Scientist: The surface this binder covers is a mixed one, part helix, part strand and part loop, on a transposase IS200-like domain-containing protein from Acidobacteriota. The binder is an antibody Fv, numbered sequentially along each chain.
Target: MSKTWDDNTFPMAYLVTFRTYGTWLHGDKRGSVSRHQNRFRSPRLPENSVMEHQHASKLKSPPVRLDAKDRRVVENAIREVCKHRGWHIHAINVRTNHVHVVVVVGAIGPDGVLRDFKAYTTRALRNAGYWKHEHSPWVDGGSNRYLWNEESVWYACDYVLNGQGDDLPNF
Starting binder: VH: QVQLVESGPGLVQPSQSLSITCTVSGFSLTKYVVHWVRQSPGKGLEWLGVILWKGGKLYNAAFISRLSITKDNSKSQVFFKMNSLQPNDTAVYYCDRKNFSNPEENYWGQGTLVTVSA VL: DVLMTQSPLSLPVSLGDQASISCRSSQTLFSYNGNTPFEWYLQKPGQSPKLLIYKVSNRKYGVPDRFSGSGSGTDFTLKISRVEAEDLGVYYCFQTLLFPLTFGGGTKLEIK

Co-folded model of the target and the binder:
């Protein structure tokens, strides 16, 4: 009944993903099917689009989209925090509305990685004068996918470099 | 029968470009990645890069400014190009198919010697 | 880049001797899911390198049990319990945790 675990509880790397404030791509499918699937093919209402419009209208700023100068600042900030922490980037892609990073952080959990990326990029954008609001330019949360072997790391790198625009593949 | 065979120029003049073709058989380049490694008297074995399933590349940063790896899946060929060669680029160049999770899938070409005249 | 430092550079032995080859990485090679991303290769004269041991201590199929690997973190060792003539060549360590993937400088095992 030992609770002591060795280094094999940590993955080889993480695929870290986070998105810009006010951007989300999942909403238009939420109202297509009733939670009561016994209604068969109920006509689909535009409730999904109405909720999206209401959600967007309550934003503290317009949805954030990163232009070329923003993306350069964000990428440089991520590289700088990785240098500071001793983390190694295998692949990075900063898009207009999201960021993907494949990163090796050693025998530590992912808890601080996403937080650091958001904090350093937010500070860098503010210091450059590209973000002037008090709220974060990022959506709360994000994901850390665990990459358990070399091939999964290579596959994630390929996705980050070549596969952007669709759902993440299974690893 | 997995096989990789490198074909290169043998002798290259300083500052010229090197082109090597790796011809593969027994597997599809759409399903496996190919690594490039060279071996020189001065630096020993050096990993140069890998070309991935969909044509993405990961390069050793020391070579990224002058290295280009491409492939043609239908011809079962991987193309290695390196610019601005100097005498210390004299090496045997290998292509290989590695699978670190399954060592029985570790296949190297025989290598091709490239000499850059002094 | 991870520097892989092998010792010794040249290792003369008599047949039947035990041989020991050391490899040190400049950075910790963290285990992941019970695996450490570290390998040993043997290159015999006139041949390409061939995988000998993977994940520190696992012999590739067909590798004799006189070969054993051990180590963790930054320090790794390959031992040959009884050297045979077919063991001659250059031994390389190799790390696969961090890009660029890096080899050690080699240890030449030779009969003398």
């Amino acid at each position: 009944m030992s609770k002591t675990w060795d280094d094999n509880t940590f993955p080889m790397a993480y695929l870290v993903t986070f998105r810009t404030y006010g951007t989300w791509l999942h909403g238009d499918k939420r109202g297509s099917v009733s939670r009561h699937q016994n209604r068969f093919r109920s006509p689909r209402l535009p409730e999904n689009s109405v909720m999206e419009h209401q959600h967007a209208s309550k934003l503290k700023s317009p949805p954030v989209r990163l232009d070329a100068k923003d993306r350069r600042v964000v990428e440089n900030a991520i590289r700088e925090v990785c240098k500071h922490r001793g983390w190694h980037i295998h692949a990075i892609n900063v898009r207009t509305n999201h960021v993907h990073v494949v990163v090796v952080v050693g025998a530590i959990g992912p808890d601080g990685v996403l937080r650091d990326f958001k904090a350093y990029t937010t500070r860098a954008l503010r210091n450059a004068g590209y973000w002037k609001h008090e709220h974060s330019p990022w959506v709360d949360g994000g994901s850390n996918r665990y990459l358990w072997n070399e091939e999964s790391v290579w596959y994630a790198c390929d996705y980050v470099l070549n596969g952007q625009g669709d759902d993440l593949p299974n690893f | 029968q997995v096989q990789l065979v490198e074909s290169g120029p043998g002798l290259v003049q300083p500052s010229q470009s090197l082109s090597i073709t790796c011809t593969v058989s027994g597997f599809s380049l759409t399903k496996y990645v190919v690594h490039w490694v060279r071996q020189s008297p001065g630096k020993g074995l050096e990993w140069l890069g890998v070309i991935l399933w969909k044509g993405g590349k990961l390069y050793n940063a020391a070579f990224i400014s002058r290295l280009s790896i491409t492939k043609d899946n239908s011809k079962s060929q991987v193309f290695f190009k390196m610019n601005s060669l100097q005498p210390n680029d004299t090496a045997v160049y290998y292509c290989d198919r590695k699978n670190f999770s399954n060592p029985e899938e570790n296949y190297w070409g025989q290598g091709t010697l490239v000499t850059v005249s002094a | 880049d991870v520097l892989m430092t092998q010792s010794p550079l040249s290792l003369p032995v008599s047949l039947g001797d035990q041989a020991s080859i050391s490899c040190r990485s400049s950075q910790t090679l963290f285990s992941y899911n019970g695996n450490t991303p570290f390998e040993w290769y043997l290159q015999k004269p006139g041949q390409s390198p061939k995988l000998l041991i993977y994940k520190v201590s696992n012999r590739k199929y067909g590798v004799p049990d006189r070969f054993s690997g051990s180590g963790s973190g930054t320090d790794f060792t390959l031992k040959i319990s009884r050297v045979e003539a077919e063991d001659l060549g250059v031994y390389y360590c190799f790390q696969t945790l961090l890009f660029p993937l890096t080899f050690g400088g080699g240890t030449k095992l030779e009969i003398k």
What does each side bring to the contact?

Colleague: The target offers a helix carrying Glu150, Trp154, Tyr155, Asp158 and Leu161, strands with Met12, His88, His90 and Val104, and a loop at Gly106. The heavy-chain mostly covers the helix, and the light-chain the strands and loop. Everything here, structures and binding outcomes alike, comes from a prediction model; none of it is measured in an assay.

Scientist: The first round pairs heavy-chain K54F with light-chain F30L. Lys54 packs against the target's Asp158, and Phe30 against its Gly106. Is it true that this variant binds more poorly than the parent?

Colleague: Yes, much more poorly, by prediction, so the parent stays. The model gives no reliable pose, so there are no new contacts to read. Losing a positive charge beside Asp158 may hurt, but the pair can't be separated here.

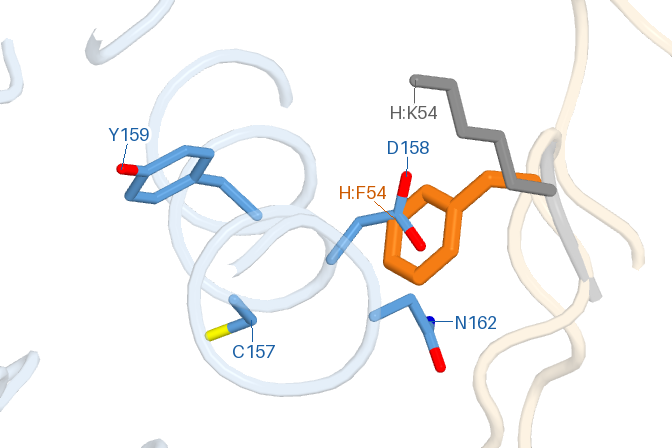
Heavy-chain K54F laid onto the earlier design's pose, old side chain gray, new one orange, and target residues Cys157, Asp158, Tyr159 and Asn162 blue. In every panel, a dashed line is a polar contact in that particular model; the discussion ignores those that don't recur across predictions.

Scientist: Now light-chain F30L alone, again replacing the ring that sits on the target's Gly106. Do we lose affinity?

Colleague: Yes, the predicted affinity falls a long way, and the parent is unchanged. The pose is again unreliable. Leucine stays greasy but isn't aromatic, so the ring itself probably matters.

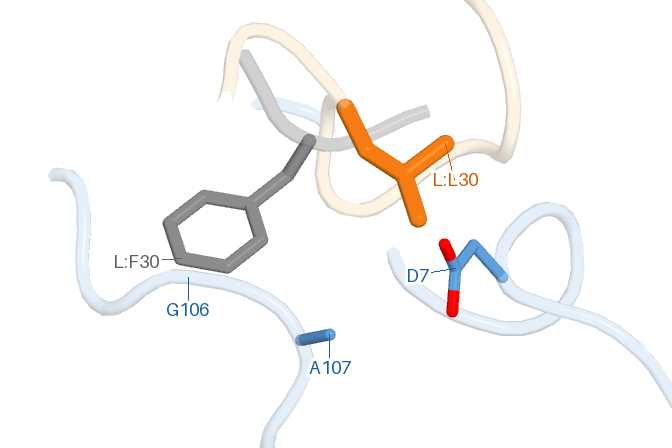
Light-chain F30L laid onto the earlier design's pose, near target residues Asp7, Gly106 and Ala107.

Scientist: Suppose someone swaps in heavy-chain V33I and W53N together. Val33 has no steady contact with the target, while Trp53 packs on its Trp154, Tyr155 and Asp158. Is that an upgrade?

Colleague: Yes, a predicted upgrade, and this double variant becomes the parent. Asn53 now hydrogen-bonds to the target's Tyr155, while Ile33 still has no steady contact. The pose shifts too: the heavy-chain Lys57 backbone bonds to Asn162, and the light-chain Phe99 backbone gains a bond to His90. A polar side chain plausibly suits Tyr155, but nothing separates the two changes.

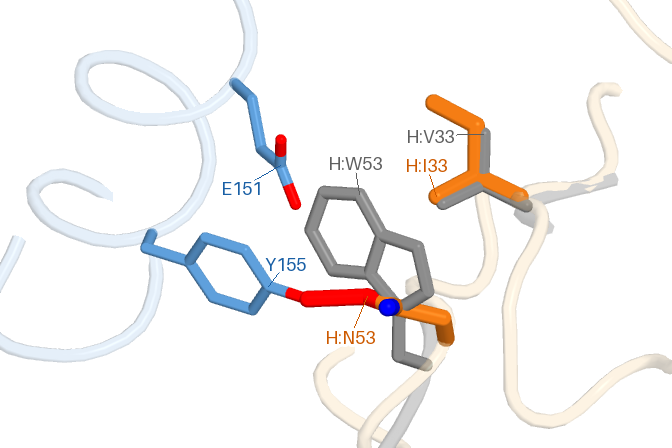
Heavy-chain W53N and V33I, with the old binder laid onto the new pose, near target residues Glu151 and Tyr155.

Scientist: Next is heavy-chain F100Y. Phe100 packs on the target's Glu150 and Trp154. Is predicted binding higher or lower?

Colleague: Lower, so the parent holds. Tyr100 packs on the same two residues, so the contacts don't explain the drop. The added hydroxyl may simply be unwelcome there.

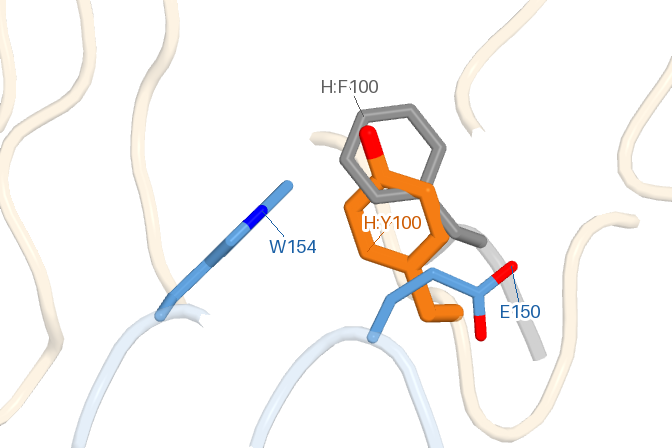
Heavy-chain F100Y near target residues Glu150 and Trp154.

Scientist: Then light-chain L97M. In the parent, the Leu97 backbone hydrogen-bonds to the target's His90. Does this variant bind more poorly than the parent?

Colleague: Yes, far more poorly, according to the model, and the parent stays. Met97 keeps that backbone bond. Nearby, light-chain Leu98 gains packing on His90, while Phe99 loses its backbone bond to His88. That lost bond may contribute, but the contacts hardly account for so large a drop.

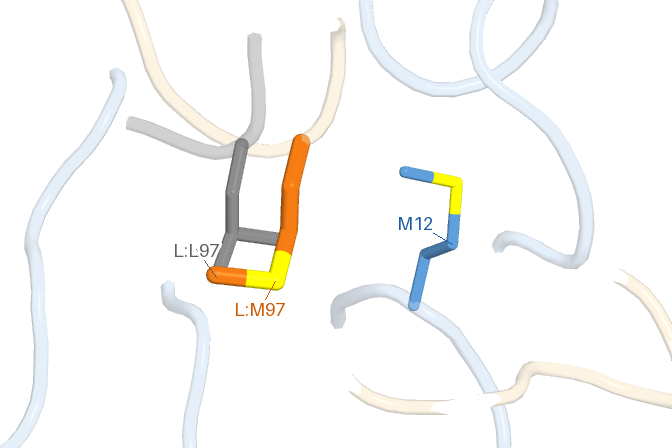
Light-chain L97M near target residue Met12.

Scientist: Consider heavy-chain N53S with light-chain F30L. Asn53 bonds to the target's Tyr155, and Phe30 now packs on Val104, Val105 and Gly106. If we make both, do we lose affinity?

Colleague: Yes, a large predicted loss; we keep the parent. No dependable pose emerges. F30L also does badly alone in the starting design, so it may be enough to explain this, which leaves N53S unjudged.

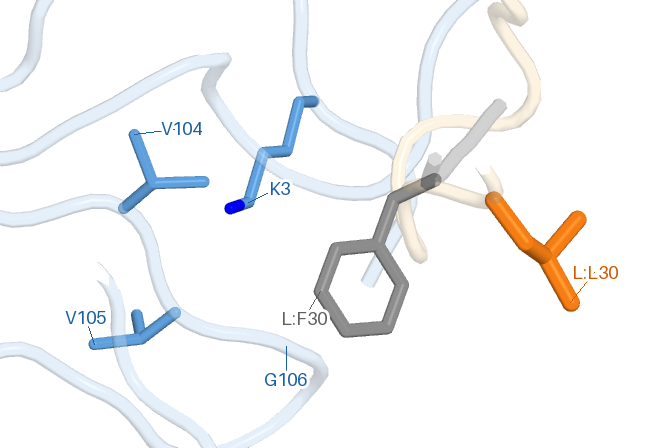
Light-chain F30L near target residues Lys3, Val104, Val105 and Gly106.

Scientist: Back to heavy-chain Phe100, on the target's Glu150 and Trp154, this time as F100D. Would that be an upgrade?

Colleague: No, a downgrade in the predictions, and the parent remains. Asp100 puts a negative charge close to Glu150, also negative, and no longer packs on Trp154. The light-chain Phe99 backbone loses its bond to His90 as well. Charge repulsion is the likely reason.

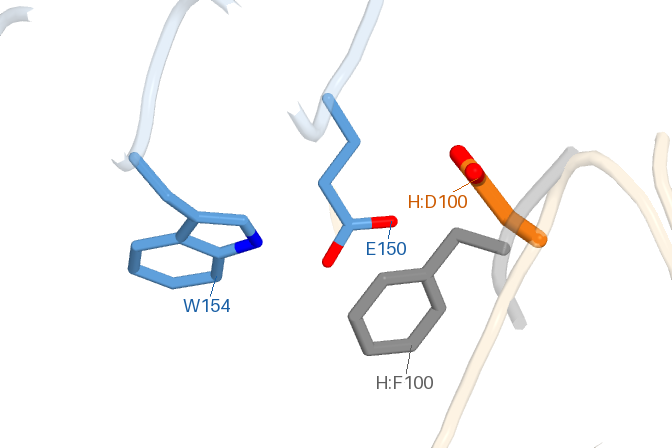
Heavy-chain F100D near target residues Glu150 and Trp154.

Scientist: What about heavy-chain G56H? Gly56 only grazes the target's Asp158. Is binding higher or lower after the change?

Colleague: Much lower, as modelled, so the parent stands. The model can't place this variant with confidence. Histidine is far bulkier than glycine, and size may be the problem.

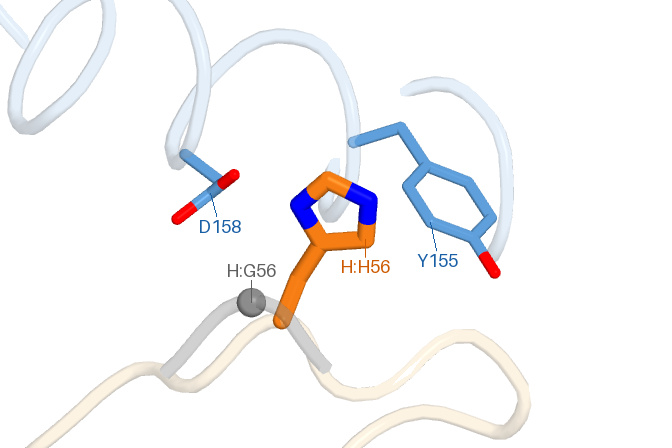
Heavy-chain G56H near target residues Tyr155 and Asp158.

Scientist: Heavy-chain G56T is a smaller step at that same spot by Asp158. Is it true that it binds more poorly than the parent?

Colleague: Yes, and again the predicted drop is large; the parent is kept. Yet Thr56 hydrogen-bonds to the target's Asp158 and Asn162 and packs on Asp158, and light-chain Tyr32 gains a bond to Glu150. The one listed loss is the Lys57 backbone bond to Asn162. The contacts look richer, so they don't explain the result.

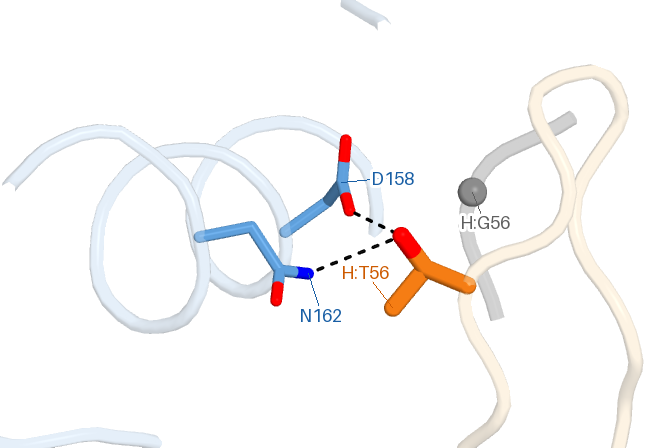
Heavy-chain G56T near target residues Asp158 and Asn162.

Scientist: Now a pair, heavy-chain H35N and light-chain L98Q. His35 packs on the target's Trp154, and Leu98 on His88 and Val104. Do we lose affinity?

Colleague: Yes, heavily, by prediction, and the parent doesn't change. Asn35 hardly reaches Trp154. Gln98 bonds to His88 and packs on it, but gives up Val104. Polar side chains probably suit these greasy contacts less well, though the pair hides which change costs more.

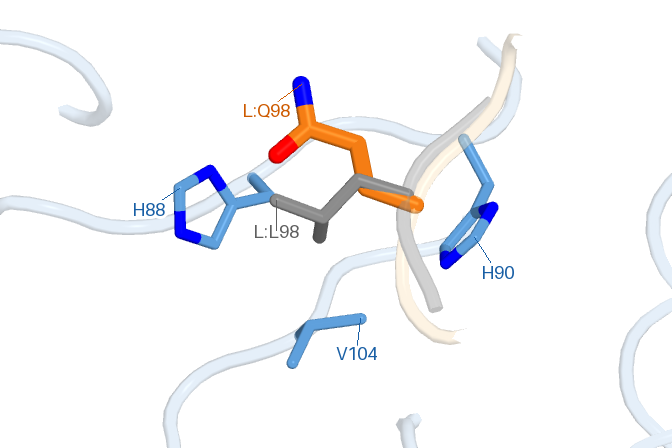
Light-chain L98Q near target residues His88, His90 and Val104.

Scientist: Suppose heavy-chain L58R and light-chain L97Q go in together. Leu58 packs on the target's Trp154, Cys157 and Asp158, and the Leu97 backbone bonds to His90. An upgrade?

Colleague: No, a severe predicted downgrade, so the parent stays. There is no trustworthy pose. Both changes replace a greasy side chain with a polar one, which may be the trouble, but neither is tested alone.

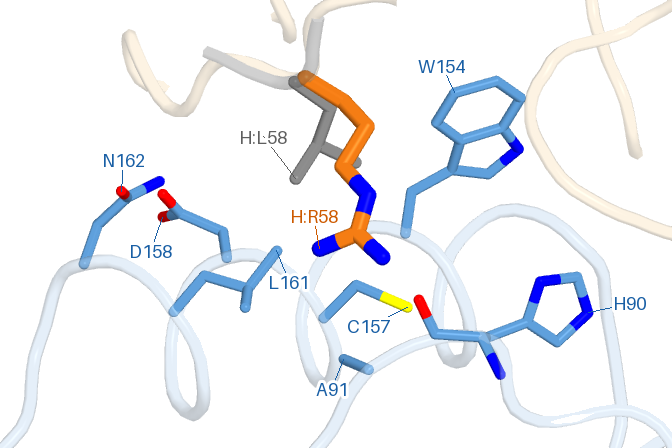
Heavy-chain L58R laid onto the earlier design's pose, near target residues His90, Ala91, Trp154, Cys157, Asp158, Leu161 and Asn162.

Scientist: Heavy-chain V50Y comes next. Val50 packs on the target's Trp154. Does binding go up or down?

Colleague: Down, and far down, in the model's estimate; the parent holds its place. The pose is too uncertain to read. Tyrosine is much larger than valine, so crowding against Trp154 is a fair guess.

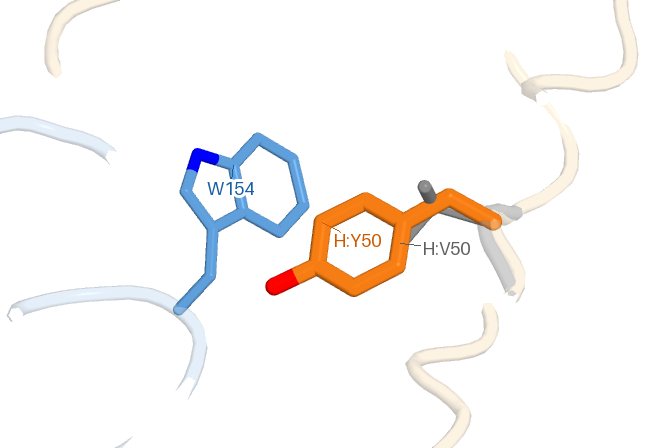
Heavy-chain V50Y laid onto the earlier design's pose, near target residue Trp154.

Scientist: Then heavy-chain L52Y with light-chain F30E. Leu52 packs on the target's Trp154 and Tyr155, and Phe30 on Val104, Val105 and Gly106. Does this pair bind more poorly than the parent?

Colleague: Yes, the computed drop is large, and the parent is retained. Again no pose can be relied on. A charged glutamate in place of a ring beside two valines looks unfavorable, but L52Y may share the blame.

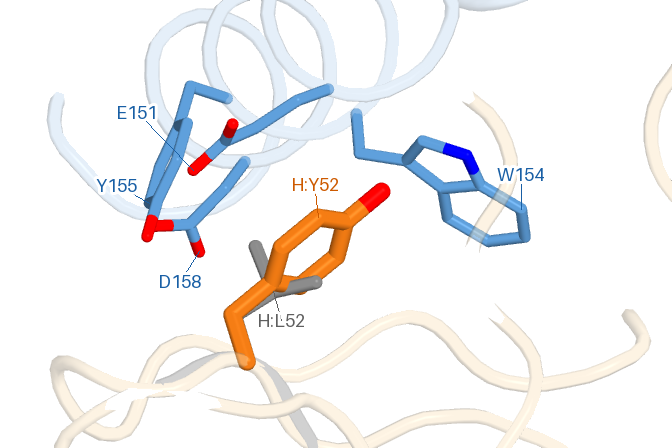
Heavy-chain L52Y laid onto the earlier design's pose, near target residues Glu151, Trp154, Tyr155 and Asp158.

Scientist: Heavy-chain L52V and G56N, made together, trim the leucine on the target's Trp154 and Tyr155 and enlarge the glycine near Asp158. Is affinity lost?

Colleague: Yes, much of it, by prediction, so we stay with the parent. The model offers no firm pose. Valine covers less surface than leucine, which may matter, but the two effects can't be split.

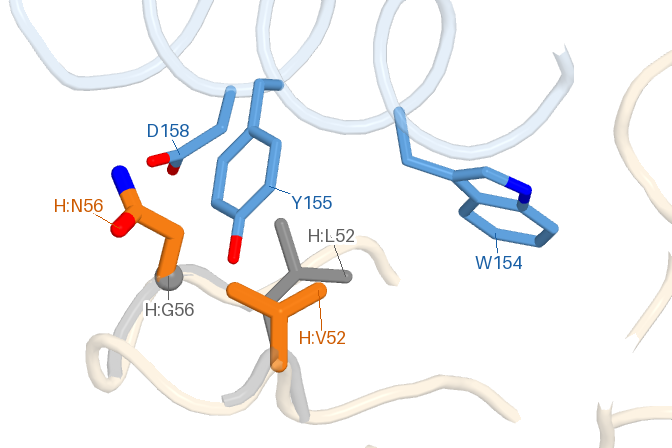
Heavy-chain L52V and G56N laid onto the earlier design's pose, near target residues Trp154, Tyr155 and Asp158.

Scientist: Light-chain F99P now. Phe99 makes backbone bonds to the target's His88 and His90, and its ring packs on His90, Trp154 and Cys157. Would the swap be an upgrade?

Colleague: No, a steep downgrade, as predicted, and the parent is untouched. No pose is convincing. Proline lacks the aromatic ring and has a stiffer backbone, so both kinds of contact are probably at risk.

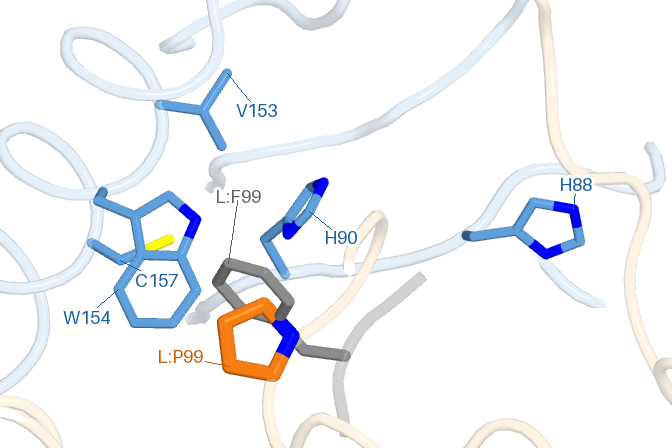
Light-chain F99P near target residues His88, His90, Val153, Trp154 and Cys157.

Scientist: What does light-chain L98F do? Leu98 packs on the target's His88 and Val104. Is binding higher or lower?

Colleague: Lower, the model expects, so the parent stays. Phe98 packs on the same two residues, but neighboring Phe99 loses its packing on Cys157. The bulkier ring may disturb its neighbor.

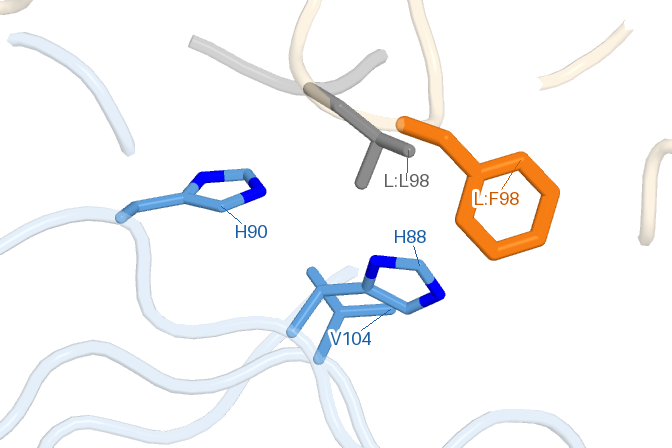
Light-chain L98F near target residues His88, His90 and Val104.

Scientist: And light-chain L97F, where the Leu97 backbone bonds to the target's His90? Is it true that this variant binds more poorly than the parent?

Colleague: No, it is predicted to bind more strongly, and it becomes the new parent. Phe97 keeps the backbone bond, and its side chain now packs on Met12, His90, Val104 and Val153. A broad aromatic side chain likely suits that greasy patch.

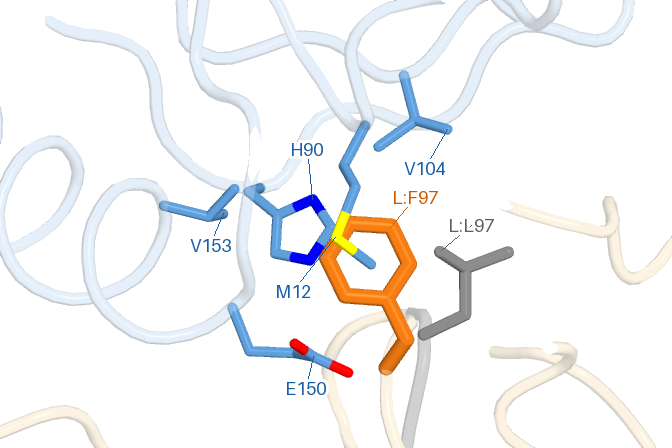
Light-chain L97F near target residues Met12, His90, Val104, Glu150 and Val153.

Scientist: So which design ends up best, and by how much?

Colleague: The one carrying heavy-chain V33I and W53N plus light-chain L97F. It is predicted to bind far better than the start, though the model is only moderately confident of its interface.
Final binder: VH: QVQLVESGPGLVQPSQSLSITCTVSGFSLTKYIVHWVRQSPGKGLEWLGVILNKGGKLYNAAFISRLSITKDNSKSQVFFKMNSLQPNDTAVYYCDRKNFSNPEENYWGQGTLVTVSA VL: DVLMTQSPLSLPVSLGDQASISCRSSQTLFSYNGNTPFEWYLQKPGQSPKLLIYKVSNRKYGVPDRFSGSGSGTDFTLKISRVEAEDLGVYYCFQTFLFPLTFGGGTKLEIK

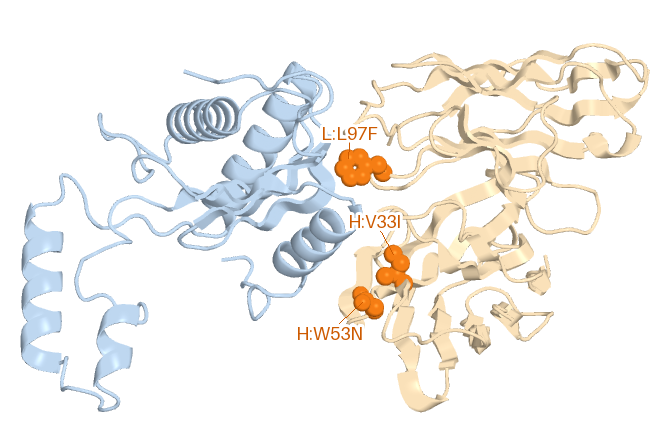
The whole final complex, target pale blue and binder pale orange, with the side chains that differ from the start as orange spheres.

Scientist: What does this target want from a binder, then?

Colleague: On the light-chain, the predictions favor aromatic residues at 30, 97 and 99, and leucine at 98. Phe30 lies by the Gly106 loop, and replacing it with leucine alone is costly. Phe97 covers Met12, His90, Val104 and Val153, where methionine does badly. Phe99 combines backbone bonds with ring packing, so proline is one to avoid. At 98, even phenylalanine is worse.

Scientist: And on the heavy-chain?

Colleague: They favor keeping Phe100 against Glu150 and Trp154: tyrosine is worse, and so is aspartate, which adds a like charge. Val50 should stay small beside Trp154, and Gly56 should stay glycine, since histidine and threonine each fail alone. Asn53, bonded to Tyr155, looks useful, but it arrives together with V33I. Keeping His35, Leu52 and Leu58 around Trp154 is sensible, though they are only ever changed in pairs. Lys54 is just as unsettled, because its one replacement comes with F30L.